The binder covered a patch of bacterial phosphoheptose isomerase formed by the ends of two helices and the loops around them. This surface combined leucine, isoleucine, phenylalanine and proline side chains with charged residues, glutamines and accessible backbone groups.

Target sequence: MQEHIRQLFSENIQTMIATGESLAGPLENAACVIVNNLISGGKVICCGDGATTALASHFAQLLLDQFETERPTLPAVALLPHNHSLQHCHNEDYLARQIKALGQHNDVLLVVSLTGTEPNLIKAVEAAVTNDMKVIALTVDNSGELSGLLNQQDVELKVPAHRPARIFECYTFLIHSLCELIDLTLFPQQGEI

The starting design, a helical minibinder of 63 residues: MEISGRHAREWGRYWVRKLARLEGYPPEEDERLKREVARADDETARALYALYRRAALEAQRRR

The two are predicted to dock like this:
Amino acid sequence: MQEHIRQLFSENIQTMIATGESLAGPLENAACVIVNNLISGGKVICCGDGATTALASHFAQLLLDQFETERPTLPAVALLPHNHSLQHCHNEDYLARQIKALGQHNDVLLVVSLTGTEPNLIKAVEAAVTNDMKVIALTVDNSGELSGLLNQQDVELKVPAHRPARIFECYTFLIHSLCELIDLTLFPQQGEI
Amino acid sequence: MEISGRHAREWGRYWVRKLARLEGYPPEEDERLKREVARADDETARALYALYRRAALEAQRRR
């Protein structure tokens, strides 16, 4: 039992090290994209699919409320979960329909994907691109379909992990890191920047 | 990057409060400056935002 527990911690630590080595630059770029668009009066639109819906909602909540430092509210919205409340919409168009209605060119889409092949996330990204929105995508290896939709203005945070549990832990860290970087840039504290 | 006028007013109030805390402004002065920012047109609000943000950051460095 305890040996397996130690292996779980070791797995997490190794995944975090690999993530830090590969994503420090892209993470900085993602924070800058969000900050620049927020300054211009844009909002962050957040979406996921299945379990990653909770991560998208978490990020939007931390922008709307605050992360760890007192600051003004920041404009964000998490898209409605997949629940058939849009009666005239196919399931895979659910997120895209909301982005078409709510998205503006200076908004940023943050999308959280576990596979890079979720039909509703693919259509959400396509809708964002059509609106001239910038996309920040949390992805994994073999996310070629979703990754192929991104252009040079977009940012991909491709986590080097294979187990969904380890990926979720990295995604949570990246979300919290984005919150901290946004706050550091917009509302620097004593001894910062 | 040009801050939106709405954010210049809202975030400008934040920087006024920050500066007031760092410099020990009396509450009357703090409220007066916040009202000035809140009532400003877009161009003036952007200028006041930049002014108070710079002043607050400068005050933080002196600590």

All structures and outcomes described here were predicted by a model, and none was measured experimentally. Each variant was made from the best design so far, called the working design, and compared with it.

R21N replaced an arginine in the binder's first helix that formed a salt bridge with target E70. The substitution was predicted to be neutral and was not kept. Asparagine made no lasting contact with the target, suggesting that the ion pair contributed little, as is common when water competes for the charges.

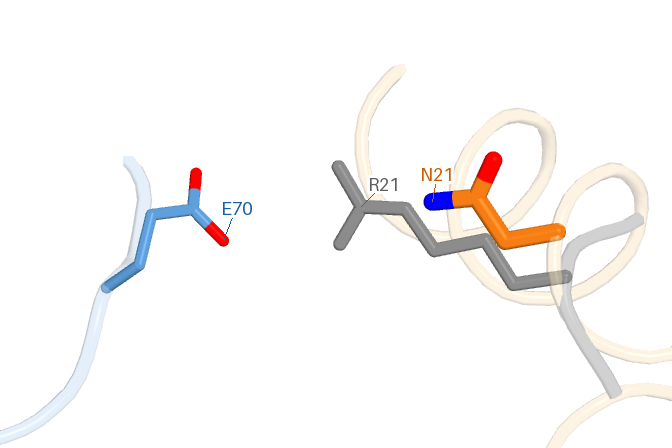
R21N beside target E70, with the old side chain in gray, the new one in orange and the target in blue. In every panel, a dashed line is a polar contact in that particular model; some don't hold up in repeat predictions, and the text doesn't count them.

W15M, in the same helix, exchanged a tryptophan that rested against target F187 and P188. It was predicted to impair binding, so tryptophan stayed. The variant could not be placed reliably on the target; a flexible methionine may have been a poor stand-in for a broad, rigid ring.

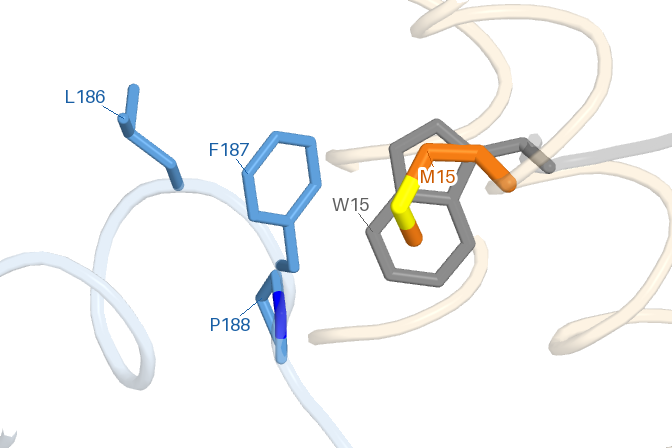
W15M with target L186, F187 and P188.

In the binder's N-terminal loop, S4D changed a serine whose backbone was hydrogen-bonded to that of target I39. This was computed to be favorable, and the variant became the working design. Aspartate preserved the bond and added contact with target G41, which binder H7 ceased to touch. The loop may have fitted the end of the target helix more closely, although the contacts revealed no role for the charge.

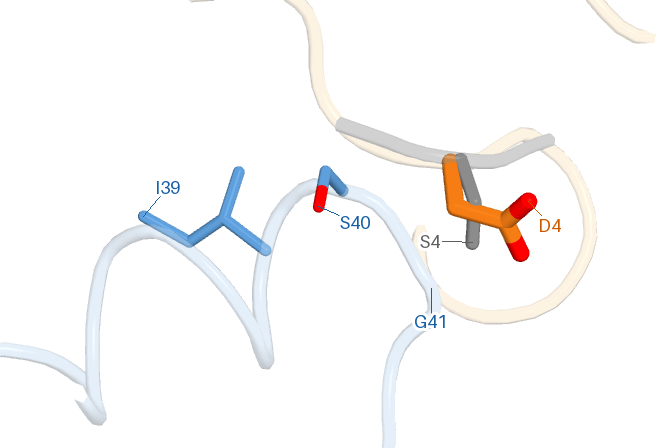
S4D with target I39, S40 and G41.

Y14S removed a first-helix tyrosine that lay against target R71, P72 and F187 and hydrogen-bonded to Q189. Predicted to be severely deleterious, it was discarded. No dependable bound arrangement emerged, probably because serine was far too small to cover the surface beneath the ring.

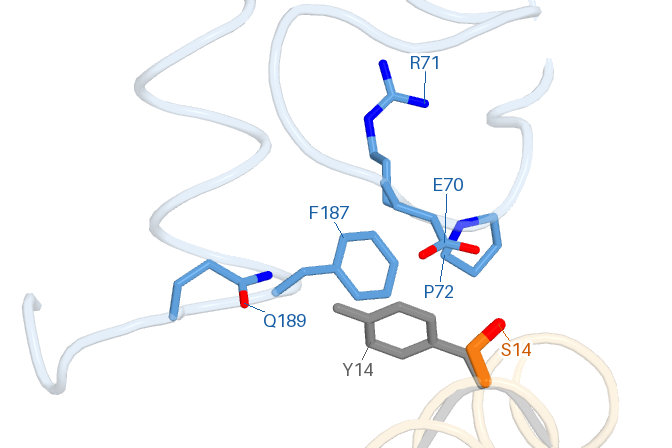
Y14S laid onto the earlier design's pose, with target E70, R71, P72, F187 and Q189.

D4R reversed the charge of the loop aspartate, which touched target G41 and shared a backbone hydrogen bond with I39. The change was computed to be unfavorable, and aspartate was retained. Arginine kept those interactions, touched target S40 and hydrogen-bonded to its backbone, while binder Y14 lost its bond to target Q189. The added contacts brought no net benefit, perhaps because a long, positive side chain suited this spot less than a short, acidic one.

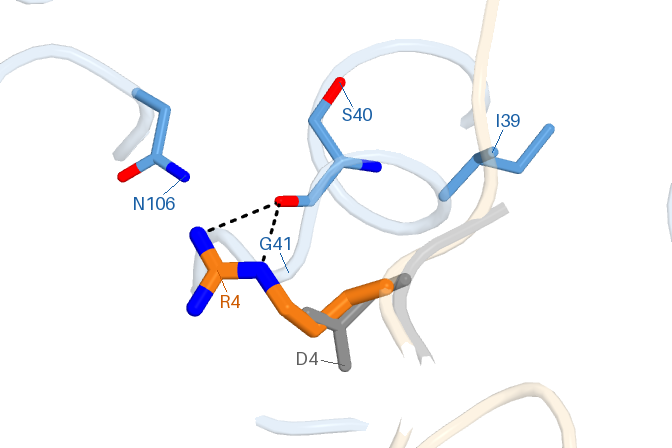
D4R with target I39, S40, G41 and N106.

Y14I put a branched aliphatic residue in place of the tyrosine that spanned target R71, P72 and F187 and bonded to Q189. It was predicted to impair binding greatly and was dropped. As with serine, the binder's placement was uncertain. Hydrophobicity alone seemed insufficient here, and the reach and flat face of an aromatic ring probably mattered.

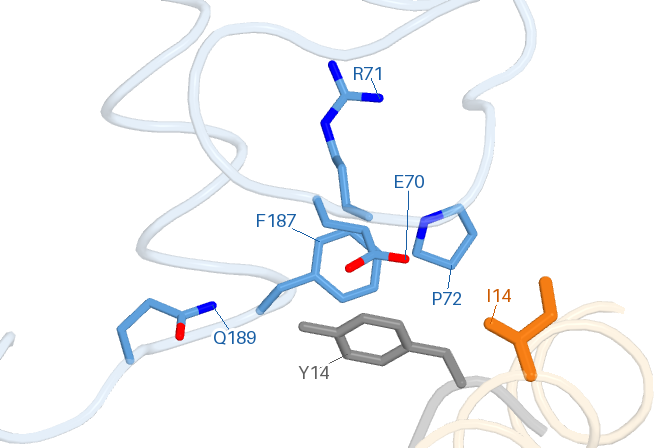
Y14I with target E70, R71, P72, F187 and Q189.

I3M altered a binder loop residue that leaned on target I39. The prediction was that it would be harmless but bring no gain, so isoleucine remained. Methionine met the same target residue, although binder Q60 lost contact with target Q189. Either nonpolar side chain could apparently serve.

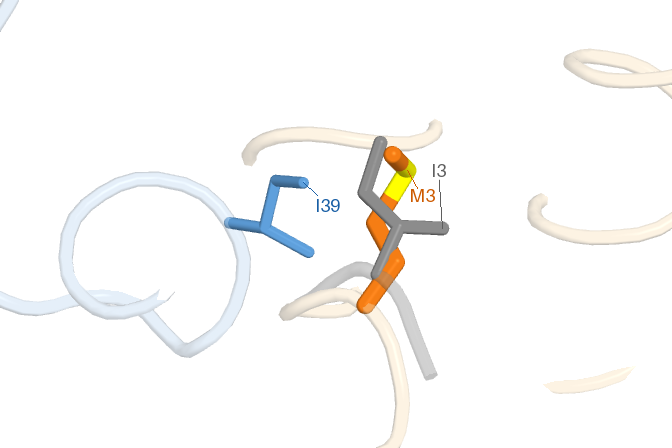
I3M with target I39.

H7V replaced a first-helix histidine that hydrogen-bonded to the backbone of target L38 and touched P75. It was predicted to improve binding and joined S4D in the working design. Valine only grazed target L38, I39 and G41, but binder D4 gained contact with target S40, and binder W11 with target L38. The bond from binder Y14 to target Q189 disappeared. The smaller residue may have let its neighbors settle closer, outweighing the lost hydrogen bonds.

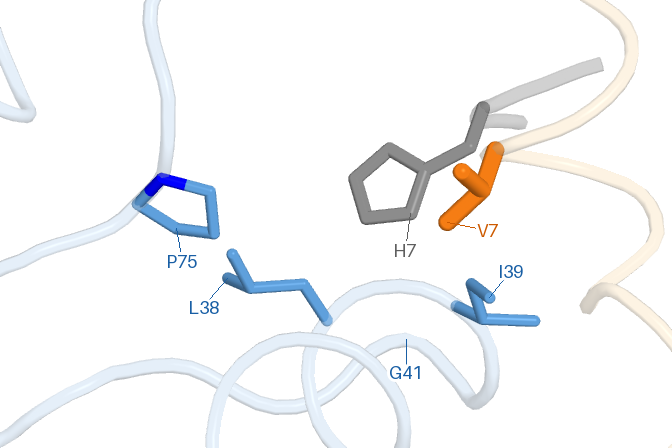
H7V with target L38, I39, G41 and P75.

V7L enlarged that valine, which sat just within reach of target L38, I39 and G41. This was predicted to be harmful, and valine stayed. Leucine pressed against target I39, while binder Y14 and K18 gained hydrogen bonds to target Q189 and the P188 backbone, respectively. However, binder D4 lost target S40 and binder W11 lost target I39, consistent with extra bulk at position 7 displacing its neighbors.

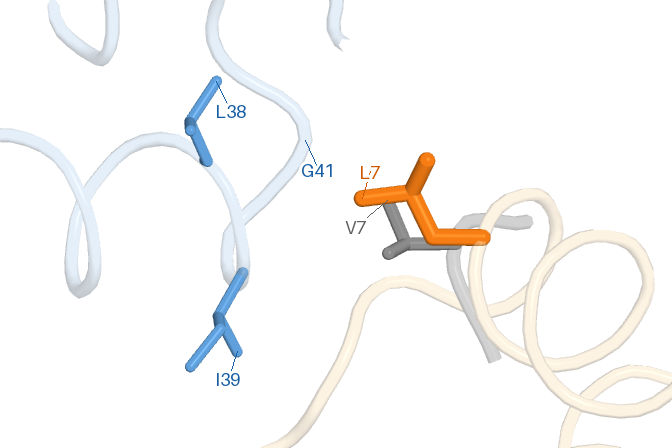
V7L with target L38, I39 and G41.

At the binder's C-terminus, R63L changed a residue whose backbone hydrogen-bonded to target Q190. Predicted binding was essentially unchanged, and the variant was set aside. Leucine found no stable partner, and binder L57 lost contact with target P188. Chain ends are often mobile, which may explain the tolerance.

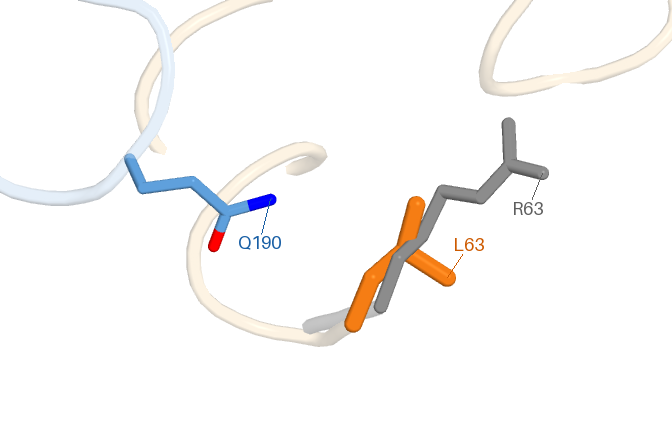
R63L with target Q190.

At the opposite end, M1D replaced a methionine lying against target N36 and S40. It was predicted to be neutral and was not adopted. Aspartate merely brushed target N36 and I39, so the methionine's packing had probably added little.

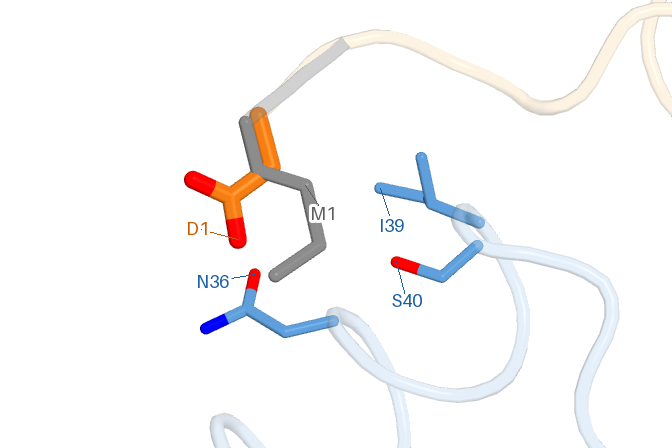
M1D with target N36, I39 and S40.

Y14W exchanged the tyrosine, still resting on target R71, P72 and F187, for tryptophan. The substitution was predicted to be beneficial and entered the working design. Tryptophan held those contacts and extended to target E70, although binder W15 no longer touched target P188. Together with the serine and isoleucine variants, this suggested a preference for a broad aromatic face, which can stack on proline and nestle against phenylalanine.

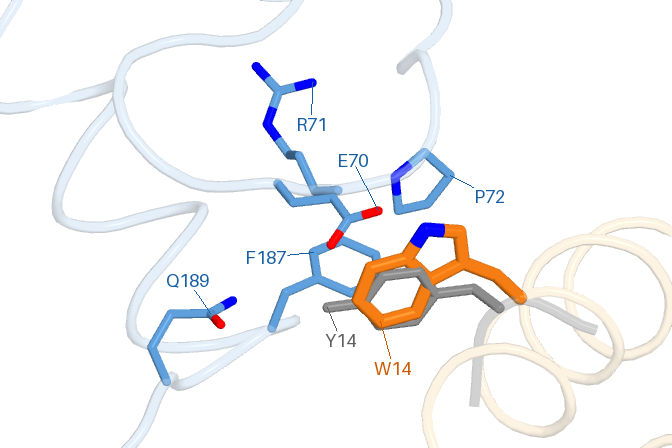
Y14W with target E70, R71, P72, F187 and Q189.

E10H changed a first-helix glutamate that had only glancing contact with target T73. It was computed to be highly unfavorable, so glutamate was kept. The variant had no reliably predicted position on the target. The original contact did not explain so large an effect, though lost charge or reduced helix stability may have contributed.

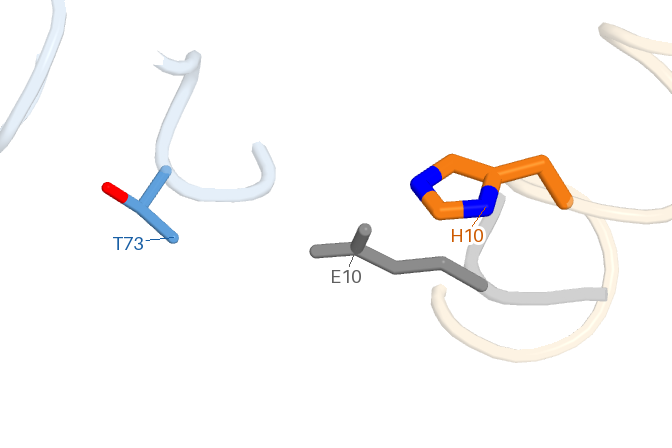
E10H with target T73.

In the binder's third helix, Q60L replaced a glutamine that hydrogen-bonded to the backbone of target P188 and lay along Q189 and Q190. Predicted to be harmless but no better, it left the working design as it was. Leucine retained contact only with target Q189, implying that the hydrogen bond was dispensable or its loss was offset.

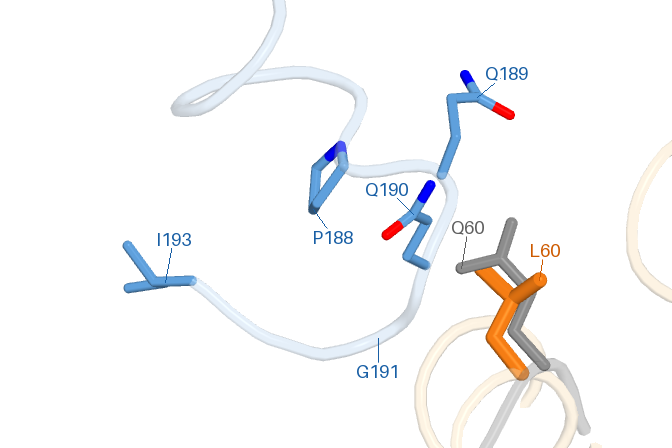
Q60L with target P188, Q189, Q190, G191 and I193.

R53D, also in the third helix, reversed the charge of an arginine that hydrogen-bonded to the backbone of target T185. It was predicted to be very harmful and was rejected. Aspartate made no persistent contact, and binder Q60 lost its bond to target P188. Arginine can donate hydrogen bonds to the carbonyls exposed at a helix end, whereas a short, negative side chain probably could neither reach nor complement them.

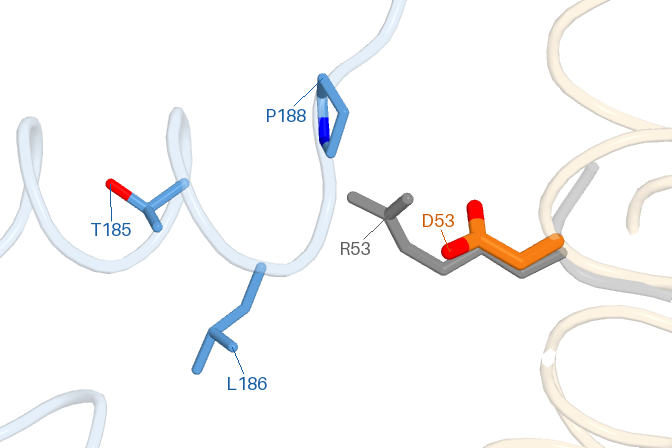
R53D with target T185, L186 and P188.

The best design overall carried S4D/H7V/Y14W. Together these substitutions were predicted to improve binding greatly over the start, and the interface was modelled with confidence.

Final sequence: MEIDGRVAREWGRWWVRKLARLEGYPPEEDERLKREVARADDETARALYALYRRAALEAQRRR

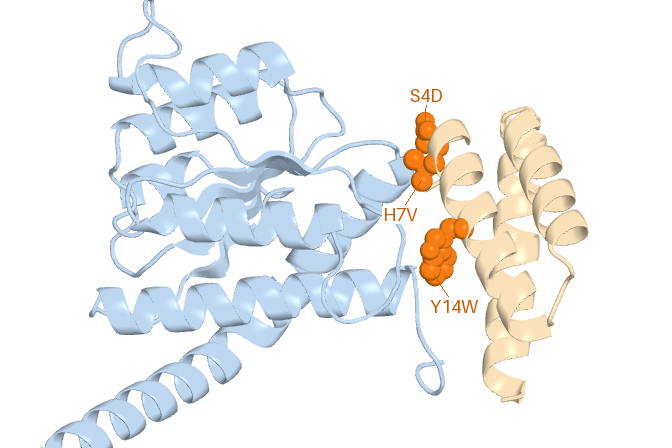
The whole final complex, with the target in pale blue, the binder in pale orange and the S4D/H7V/Y14W side chains as orange spheres.

The predictions favored an interface built on aromatic residues in the binder's first helix. Position 14 did best with tryptophan covering target E70, R71, P72 and F187, and position 15 preferred tryptophan to methionine beside target F187. Binder W11 lay against target L38, P72, L74, L186 and F187 and appeared central, although it was never varied. Near target I39 and G41, the preference was for a short, acidic aspartate at binder position 4 and a compact valine at position 7. The predictions also favored keeping binder R53 as a long donor to the backbone of target T185, and binder E10 for reasons that remained unclear.

Binder positions 1, 3, 21, 60 and 63 each tolerated the one substitution tried. The changes to avoid, on this computed evidence, were nonaromatic residues at 14 or 15, more bulk at 7, arginine at 4, histidine at 10 and aspartate at 53.